# Designing an antibody against the HigB toxin

A phenylalanine on a beta strand, with a valine, an isoleucine and several arginines nearby, was the landmark of this site on HigB, the toxin of a bacterial type II toxin-antitoxin system. The binder was an antibody Fv. All structures here were generated by a model and all binding effects were predicted from them, so nothing was measured.

Target sequence: MRIFFMRIVSRKAVREATAEHPEWGASLNAWYKIAKNADWKNFADVRNSWKNSDVVGRFVVFDISHNRCRLIATIKYKWRMVYIRRVLSHAEYDEEEWQKS

Starting design: VH: QVQLQQSGPEVVKPGASVKMSCKASGYSITRNFMHWVRQKPGQGLDWIGYILRSLDETDYDEKFKGKATLTSDTSTSTAYMELSSLRSEDTAVYYCARQSFRPRKKKAFDYWGQGTLVTVSS VL: DIVMTQSPDSLAVSLGERVTMNCKSSQSLLVSNDNKYLLAWYQQKPGQSPKLLIYWGSTRASGVPDRFSGSGSGTDFTLTISSVQAEDVAVYYCQQLLYPYTFGGGTKLEIK

Here is the predicted structure of the unmutated complex.
């Protein structure tokens, strides 16, 4: 039986983002539940758990709420740690989306 | 259109510092990585580090820690690199390069500045 | 750090010839089950800055002629130019994008 789950640092970031953007709440909570119950050994595992995820540099970016919200994390796979860096609106930080409208 | 315009060449003596600039247009420097890359005369490319203002993050390759300092001024859309304690082996062309932070986009350096030549001579 | 090794160091070919050059990484660059690799190729013409050619191991960047193709898997990657043109005289660099980033030593292409 597997005995290691990811530790998420921290749920506070998810709660704060949900409070500011209630429309993201269900999707952020779904992400949190999947992440805390995962044993991610590499990015391929992350992608299998959350299809709309990507890696850029040392950051993993999760698309949440139909591309309206991005959760940016660093993941220490060896230590089973997920550090939430920011939870941002997609429109706020996506210049190409602005160019399409 | 995305453009990266770098500051002009510098000739300096050993021990000096130099601060060069990379002015970005056509996109948000706040929302994307700005990387710096060194190319010594007749040699290949060495990654130096990056700045990403949206996360307030900078990081450096180990051999440039303490040598390079990366900053930016979002009001003028300009990234800076300062090189300290220059020696003759620091003579090189220094490039800035953009990497998109957007998910599912190319992960490579898609736009490059024209380079800044730094010559360290005694 | 991941070591990137390019071969050969230089090539000289005639116009219209097919050219291959190789890039090997010390670790797998696979990032997803759809065979995407964190591997890019750049072209640097004499006196110019590098220009992105290929990303994800095999995807051409916008505006890059279709005579350029990238292939390979795992640790072994190839850049192919199907019919070399005069303007293809350059040094070609591979880059791995599993942090921290490193470049290969380059392959210089010349026309005989």
């Amino acid at each position: 039986m597997r005995i290691f789950f990811m530790r998420i640092v921290s749920r506070k970031a998810v709660r704060e983002a949900t409070a500011e953007h209630p429309e993201w709440g269900a999707s952020l909570n779904a992400w949190y539940k999947i992440a805390k119950n995962a044993d991610w050994k590499n990015f391929a595992d992350v992608r299998n758990s959350w299809k709309n995820s990507d890696v850029v540099g040392r950051f993993v970016v999760f698309d949440i709420s139909h591309n309206r919200c991005r959760l940016i994390a660093t993941i220490k796979y060896k230590w089973r740690m997920v550090y939430i860096r920011r939870v941002l609106s997609h429109a706020e930080y996506d210049e190409e989306e602005w160019q399409k409208s | 259109q995305v453009q990266l315009q770098q500051s002009g060449p510098e000739v300096v003596k050993p021990g000096a510092s130099v601060k060069m600039s990379c002015k970005a247009s056509g996109y948000s420097i706040t929302r994307n990585f700005m990387h710096w890359v060194r190319q010594k005369p007749g040699q290949g490319l060495d990654w130096i580090g990056y700045i990403l203002r949206s996360l307030d993050e900078t990081d450096y390759d180990e051999k440039f820690k303490g040598k390079a300092t990366l900053t930016s001024d979002t009001s003028t859309s300009t990234a800076y690199m300062e090189l300290s304690s220059l020696r003759s082996e620091d003579t090189a062309v220094y490039y800035c390069a953009r990497q998109s932070f957007r998910p599912r986009k190319k992960k490579a350096f898609d736009y490059w500045g024209q380079g800044t030549l730094v010559t360290v001579s005694s | 750090d991941i070591v990137m090794t390019q071969s050969p160091d230089s090539l000289a070919v005639s116009l219209g010839e097919r050219v291959t050059m190789n890039c090997k990484s010390s670790q797998s660059l696979l990032v997803s089950n759809d065979n995407k690799y964190l591997l890019a190729w750049y072209q640097q013409k004499p006196g110019q800055s590098p220009k992105l050619l290929i990303y994800w191991g095999s995807t051409r960047a916008s505006g890059v002629p279709d005579r350029f193709s990238g292939s390979g898997s795992g640790t072994d990657f190839t850049l192919t130019i199907s019919s070399v043109q005069a303007e293809d005289v350059a040094v070609y660099y591979c880059q791995q994008l599993l942090y921290p980033y490193t470049f290969g030593g380059g392959t210089k292409l010349e026309i005989k």

Numbering runs sequentially along each chain and follows no antibody scheme. In the starting model, heavy-chain Phe33, Leu52, Leu55 and Phe101 gathered around that landmark, target Phe59. Acidic residues in CDR-H2 met target Arg58 and Arg85, while basic residues in CDR-H3 faced target Asp54, Asp94 and Glu96. Each variant was built on the best design so far and compared with it.

## The rim of CDR-H1 and the CDR-H2 face

The short version for heavy-chain Gly26 to Ser: likely no change in binding. The glycine had no consistent contact, and the serine only grazed target Gln99. A small polar group at the rim seemed to offer little, and the starting design stayed.

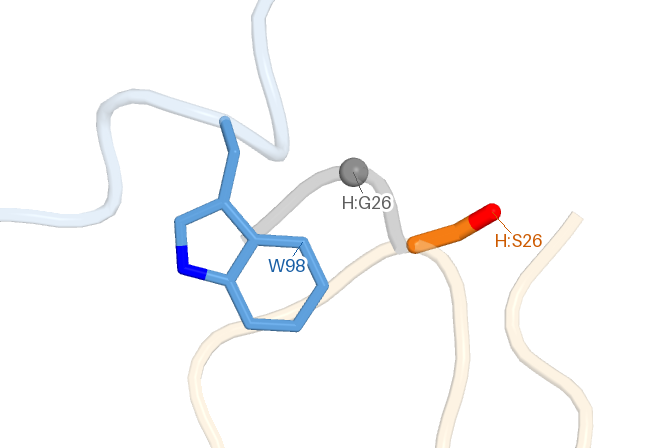
Heavy-chain Gly26 to Ser near target Trp98, with old side chains gray, new ones orange and target residues blue, as in all the close-ups. Throughout, dashed lines are the polar contacts of just the one model drawn; the text goes by what most predictions agree on, which may be fewer bonds.

I'd call heavy-chain Thr58 to Tyr neutral for predicted binding. The threonine had only brushed target Arg58. The model could not place the tyrosine reliably, so the contacts offered no explanation, and the threonine stayed.

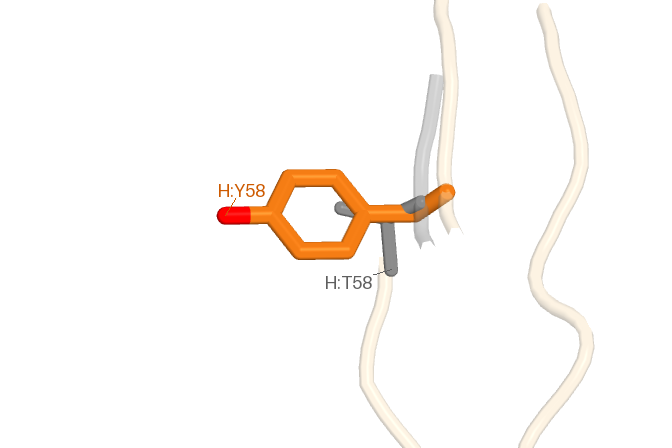
Heavy-chain Thr58 to Tyr, with no target residue close enough to draw.

There was reason to expect that heavy-chain Leu55 to Met made binding stronger. Leucine had rested against target Phe59, Ile72 and Arg86. Methionine kept those partners and also reached target Arg85, although heavy-chain Arg31 stopped packing against target Glu92. A longer, flexible, unbranched side chain plausibly fitted better where a hydrophobic patch met the aliphatic stems of arginines. Met55 was carried forward.

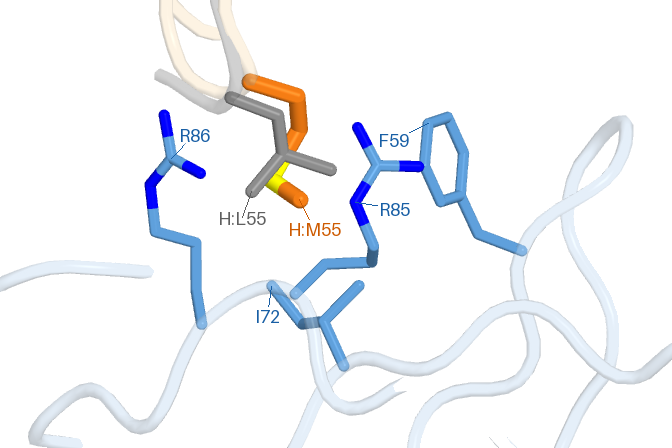
Heavy-chain Leu55 to Met among target Phe59, Ile72, Arg85 and Arg86.

Heavy-chain Tyr50 to Phe was likely a wash. Removing the hydroxyl removed a hydrogen bond to target Arg58 and left only a glancing contact, and heavy-chain Pro103 lost its packing against target Val61. The hydrogen bond may have been expendable because the arginine also had acidic partners in CDR-H2. Tyr50 stayed.

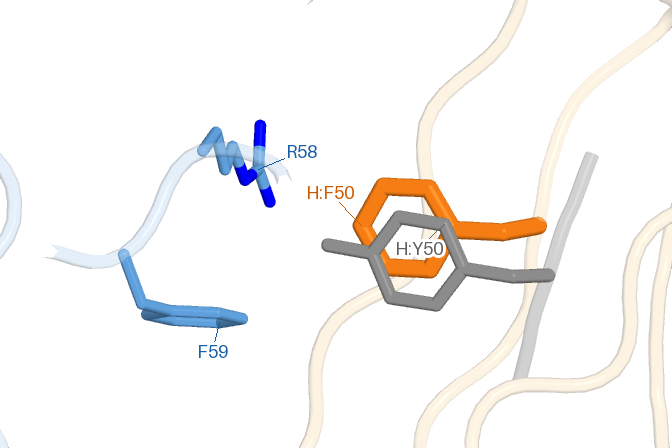
Heavy-chain Tyr50 to Phe beside target Arg58 and Phe59.

## CDR-H3 and its neighboring loops

The short version for heavy-chain Ser100 to Asn with light-chain Tyr101 to Arg: likely worse binding. The serine had grazed target Val56, while the tyrosine had lain against target Gly57 and hydrogen-bonded to its backbone. Neither replacement could be modelled with confidence. An added positive charge near target Arg58 might have been unwelcome, but the effects of the two changes could not be separated. Both were dropped.

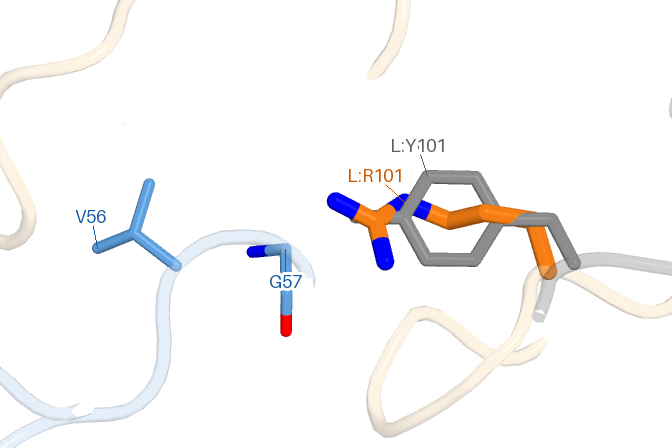
Light-chain Tyr101 to Arg near target Val56 and Gly57.

I'd call heavy-chain Arg98 to Asn neutral in the predictions. The arginine had no lasting hold on the target, and the asparagine just skimmed target Trp98. With so little contact either way, the charge seemed unimportant. The change was not kept.

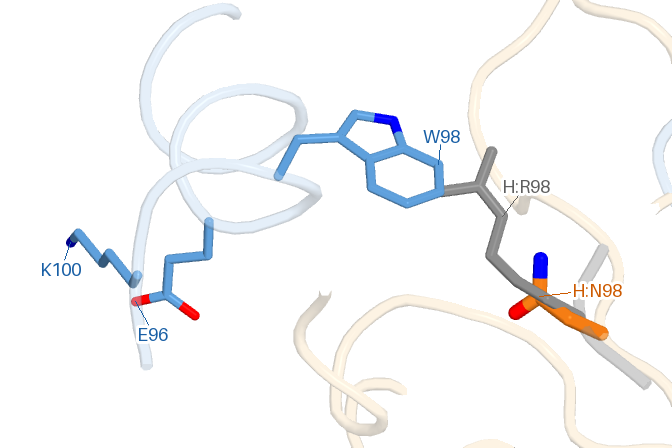
Heavy-chain Arg98 to Asn near target Glu96, Trp98 and Lys100.

There was reason to expect that heavy-chain Glu57 to Asp with heavy-chain Pro103 to Ala made binding much stronger. The shorter aspartate kept the salt bridge to target Arg58 and the packing against target Phe59, but gave up the bridge to target Arg85. Proline had touched target Asp54, Val61, Arg70 and Tyr93. Alanine still packed against the first two and made a backbone hydrogen bond to Tyr93, while heavy-chain Arg104 lost its own to target Asp54.

Unlike proline, alanine has a backbone NH to donate, and it restricts the loop less, which may have helped CDR-H3 settle. Neither change was tested alone, so the credit belonged to the pair. Both were carried forward.

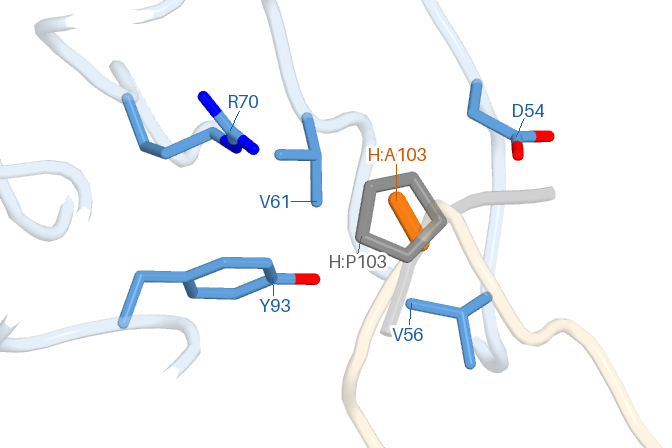
Heavy-chain Pro103 to Ala among target Asp54, Val56, Val61, Arg70 and Tyr93.

Heavy-chain Gln99 to Gly was likely a setback. The glutamine had only grazed target Val56, and glycine made no consistent contact, but the effects spread. Heavy-chain Arg31 lost a salt bridge to target Glu95, and light-chain Tyr101 let go of target Gly57. Heavy-chain Arg104 regained its hydrogen bond to target Asp54 and heavy-chain Lys107 met target Val56, apparently without compensating. My inference was that the glutamine supported the base of CDR-H3 and glycine loosened it. Gln99 stayed.

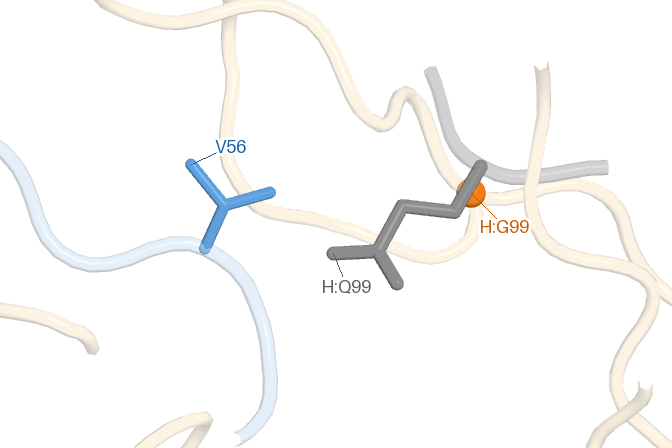
Heavy-chain Gln99 to Gly near target Val56.

The short version for heavy-chain Asp59 to Ser with heavy-chain Ser100 to Trp: likely much worse binding. The aspartate had packed against target Arg58 and formed a salt bridge with it, whereas serine hardly reached it. Heavy-chain Tyr50 lost its hydrogen bond to that arginine too. The tryptophan, for all its bulk, only brushed target Val56 and Glu96, much as serine had brushed Val56 and Glu97.

Heavy-chain Phe33 and Arg102 did gain packing against target Gly57 and Tyr93, respectively. Weakening the network around target Arg58 was a plausible cause of the decline, though a poorly accommodated tryptophan could also have contributed. Neither change was kept.

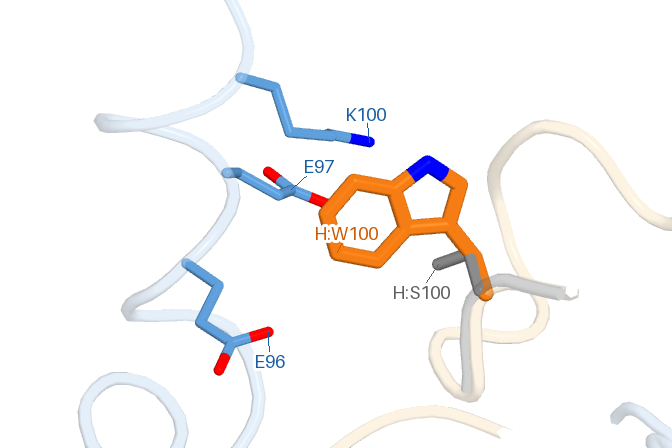
Heavy-chain Ser100 to Trp near target Glu96, Glu97 and Lys100.

## Toward the target's acidic C-terminal region

I'd call heavy-chain Ser28 to Asn neutral for modelled binding. It exchanged packing against target Glu96 for a backbone hydrogen bond to target Gln99, while heavy-chain Arg102 gained packing with target Tyr93 and a salt bridge to target Glu97. Such exposed polar contacts compete with water, which may explain why they added no clear benefit. Ser28 stayed.

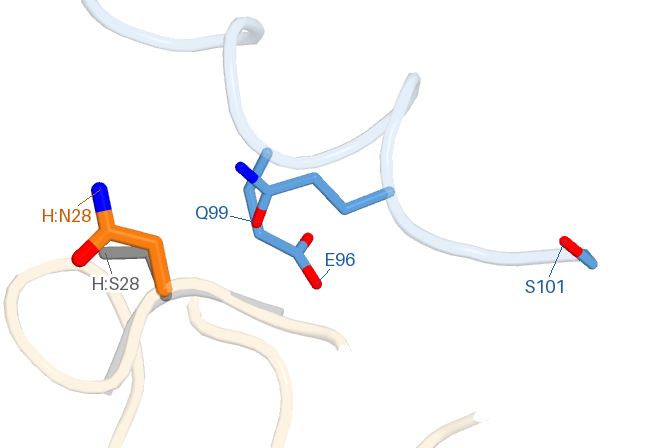
Heavy-chain Ser28 to Asn near target Glu96, Gln99 and Ser101.

There was reason to expect that heavy-chain Arg31 to Tyr with heavy-chain Phe101 to Gly made binding far weaker. The arginine had hydrogen-bonded to the backbone of target Glu92, bridged to target Glu95 and leaned on target Glu96. Tyrosine offered only packing, against target Glu96 and Trp98. The phenylalanine had covered target Val56, Phe59, Ile72 and Tyr93, with a backbone hydrogen bond to the last, and glycine left just faint contacts.

The antibody also moved on the target, and heavy-chain Asp56 lost its salt bridge to target Arg86. Emptying a hydrophobic pocket looked like the larger problem, but the pair could not establish that. Both changes were discarded.

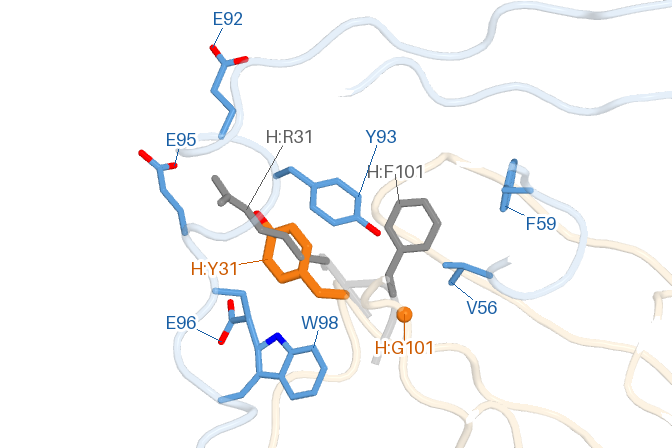
Heavy-chain Arg31 to Tyr and Phe101 to Gly, with target Val56, Phe59, Glu92, Tyr93, Glu95, Glu96 and Trp98.

## Around target Val55 and Val56

Light-chain Val31 to Thr was likely a wash. Valine had packed against target Phe43, while the similarly shaped but more polar threonine lightly touched target Phe43, Arg47 and Val55. This peripheral contact seemed to tolerate a hydroxyl in place of a methyl. Val31 stayed.

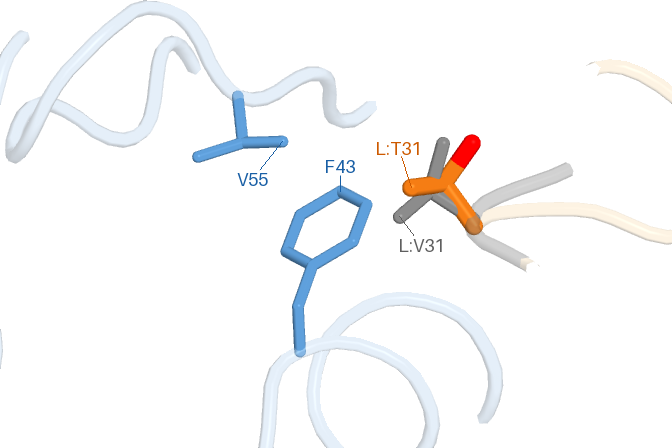
Light-chain Val31 to Thr beside target Phe43 and Val55.

The short version for heavy-chain Lys107 to Asn: likely better binding. The lysine had bridged to target Asp54 in the starting model, but by now it had no dependable partner. Asparagine hydrogen-bonded to the backbone of target Val55. Heavy-chain Arg104 gained a salt bridge to target Asp54, heavy-chain Arg102 bonded to the backbone of target Tyr93, and light-chain Val31 packed against target Val55.

In exchange, heavy-chain Arg31 lost its bridge to target Glu95 and heavy-chain Ala103 its contact with target Val61. A short amide probably suited the exposed strand backbone better than a long, unpaired charge in an already basic loop. Asn107 was carried forward.

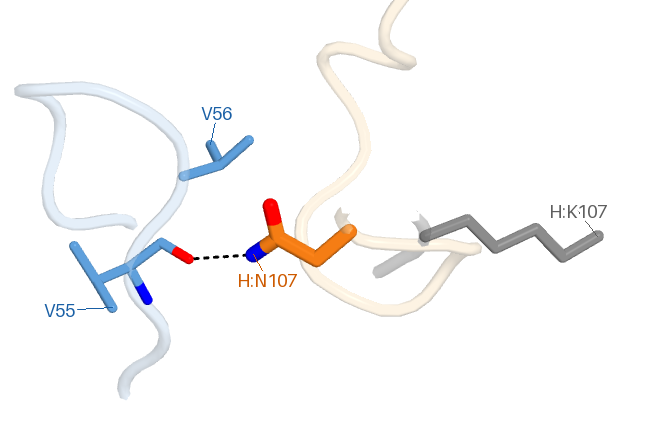
Heavy-chain Lys107 to Asn beside target Val55 and Val56.

I'd call heavy-chain Phe33 to Val a heavy loser for predicted binding. The ring had rested on target Val56 and Phe59, while valine scarcely reached Val56 and the antibody shifted. Heavy-chain Tyr50 traded its hydrogen bond with target Arg58 for one to that residue's backbone, and heavy-chain Arg102 and Ala103 lost contacts with target Tyr93 and Asp54, respectively. Hydrophobicity alone was apparently not enough, and the position seemed to need the ring's reach and flat surface. Phe33 stayed.

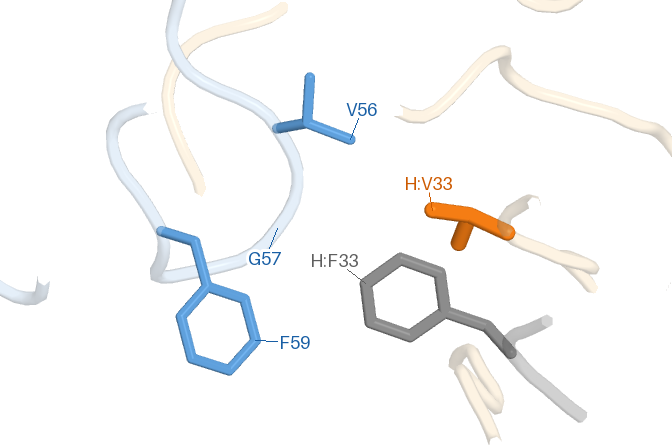
Heavy-chain Phe33 to Val facing target Val56, Gly57 and Phe59.

## The CDR-H1 and CDR-L3 flanks

There was reason to expect that heavy-chain Ser28 to Asn, now on the Asn107 background, made binding neither stronger nor weaker. Here serine had packed against target Gln99, and asparagine only skimmed target Glu97. The changing partners suggested a loosely defined edge of the interface, and the serine was retained.

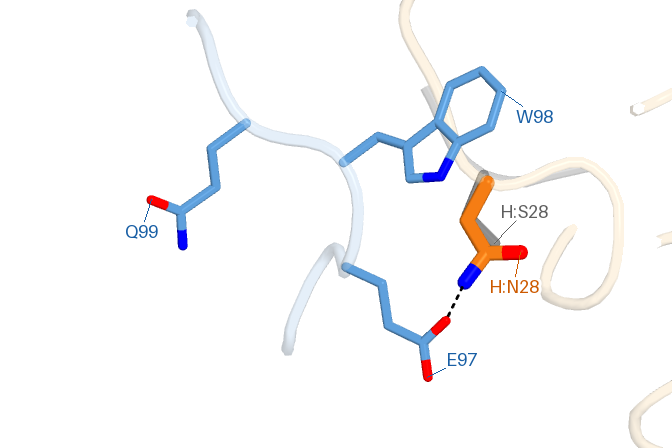
Heavy-chain Ser28 to Asn near target Glu97, Trp98 and Gln99.

Light-chain Leu98 to Phe was likely a wash. Leucine had no regular contact, and the ring only brushed target Phe43 and Val55. Meanwhile light-chain Val31 lost target Val55 and light-chain Tyr101 lost target Gly57. The extra bulk seemed to rearrange its neighbors without a net benefit, so Leu98 stayed.

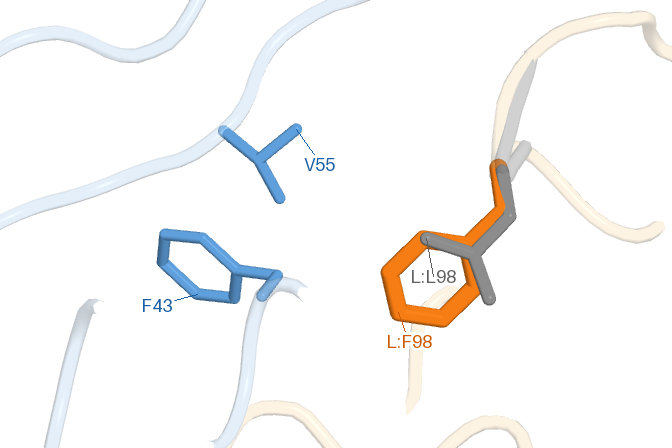
Light-chain Leu98 to Phe near target Phe43 and Val55.

The short version for light-chain Tyr101 to Asn: likely no change in binding. Both the packing and the backbone hydrogen bond at target Gly57 disappeared, as did the packing of heavy-chain Arg102 against target Asp94. The tyrosine's contacts therefore looked dispensable, so their loss alone probably did not explain the earlier declines with Arg here or Gly at heavy-chain 99. The change was not kept.

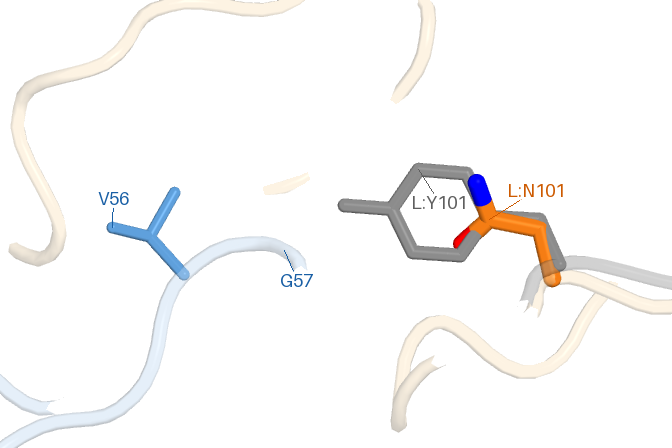
Light-chain Tyr101 to Asn near target Val56 and Gly57.

I'd call heavy-chain Ser28 to Asn with light-chain Tyr101 to Asn neutral in the predictions. As in the single variants, the first traded packing against target Gln99 for a light touch on target Glu97, and the second let go of target Gly57. Heavy-chain Asn32 gained a hydrogen bond to target Glu96, with no evident payoff. Neither change was carried forward.

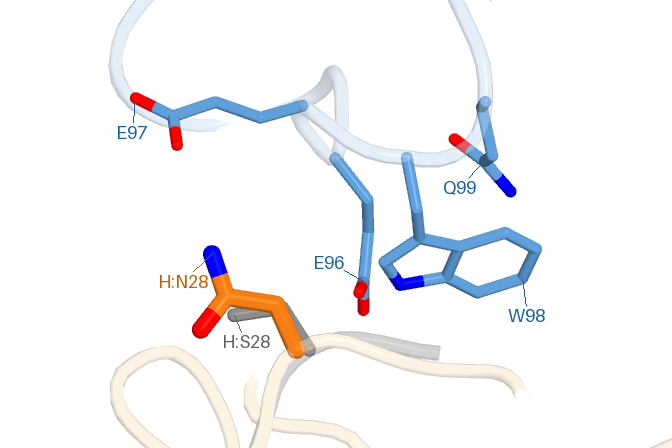
Heavy-chain Ser28 to Asn near target Glu96, Glu97, Trp98 and Gln99.

## The whole interface

The best design overall carried four heavy-chain changes: Leu55 to Met, Glu57 to Asp, Pro103 to Ala and Lys107 to Asn. It was predicted to bind far better than the starting design, and its interface was modelled with confidence.

Final design: VH: QVQLQQSGPEVVKPGASVKMSCKASGYSITRNFMHWVRQKPGQGLDWIGYILRSMDDTDYDEKFKGKATLTSDTSTSTAYMELSSLRSEDTAVYYCARQSFRARKKNAFDYWGQGTLVTVSS VL: DIVMTQSPDSLAVSLGERVTMNCKSSQSLLVSNDNKYLLAWYQQKPGQSPKLLIYWGSTRASGVPDRFSGSGSGTDFTLTISSVQAEDVAVYYCQQLLYPYTFGGGTKLEIK

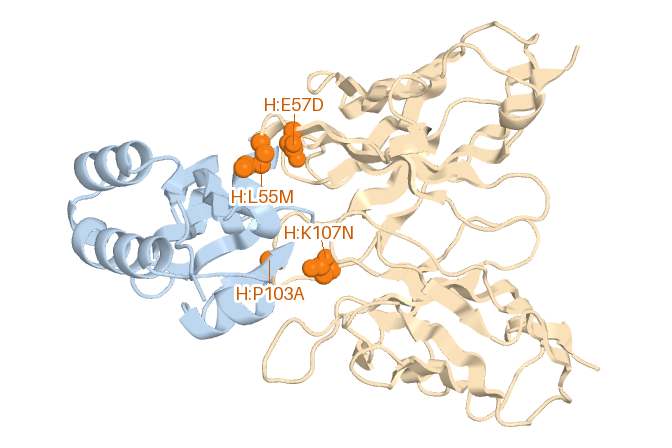
The whole final complex, with the target pale blue, the binder pale orange and the side chains that differ from the start as orange spheres.

The predictions favored thorough coverage of the hydrophobic patch formed by target Val56, Phe59 and Ile72. That meant an aromatic ring at heavy-chain 33, a flexible methionine at heavy-chain 55 and, on the evidence of a paired change, phenylalanine at heavy-chain 101. Beside that patch, the favored design met target Arg58 with heavy-chain Asp57 and Asp59, and target Arg86 with heavy-chain Asp56.

In CDR-H3, the predictions favored backbone recognition: heavy-chain Asn107 bonded to the backbone of target Val55, and heavy-chain Ala103, which arrived together with Asp57, used its own backbone to bond to target Tyr93. Heavy-chain Arg102 and Arg104 supplied positive charge opposite target Glu96, Asp54 and Asp63.

The predictions argued against shrinking the central aromatics or putting glycine at heavy-chain 99. Less certainly, since these came in pairs, they disfavored removing the acid at heavy-chain 59, enlarging heavy-chain Ser100, replacing heavy-chain Arg31 with Tyr or placing arginine at light-chain 101. The substitutions tried at heavy-chain 26 and 28 and light-chain 31 and 98 made little predicted difference, so these rim positions looked tolerant but offered little to gain.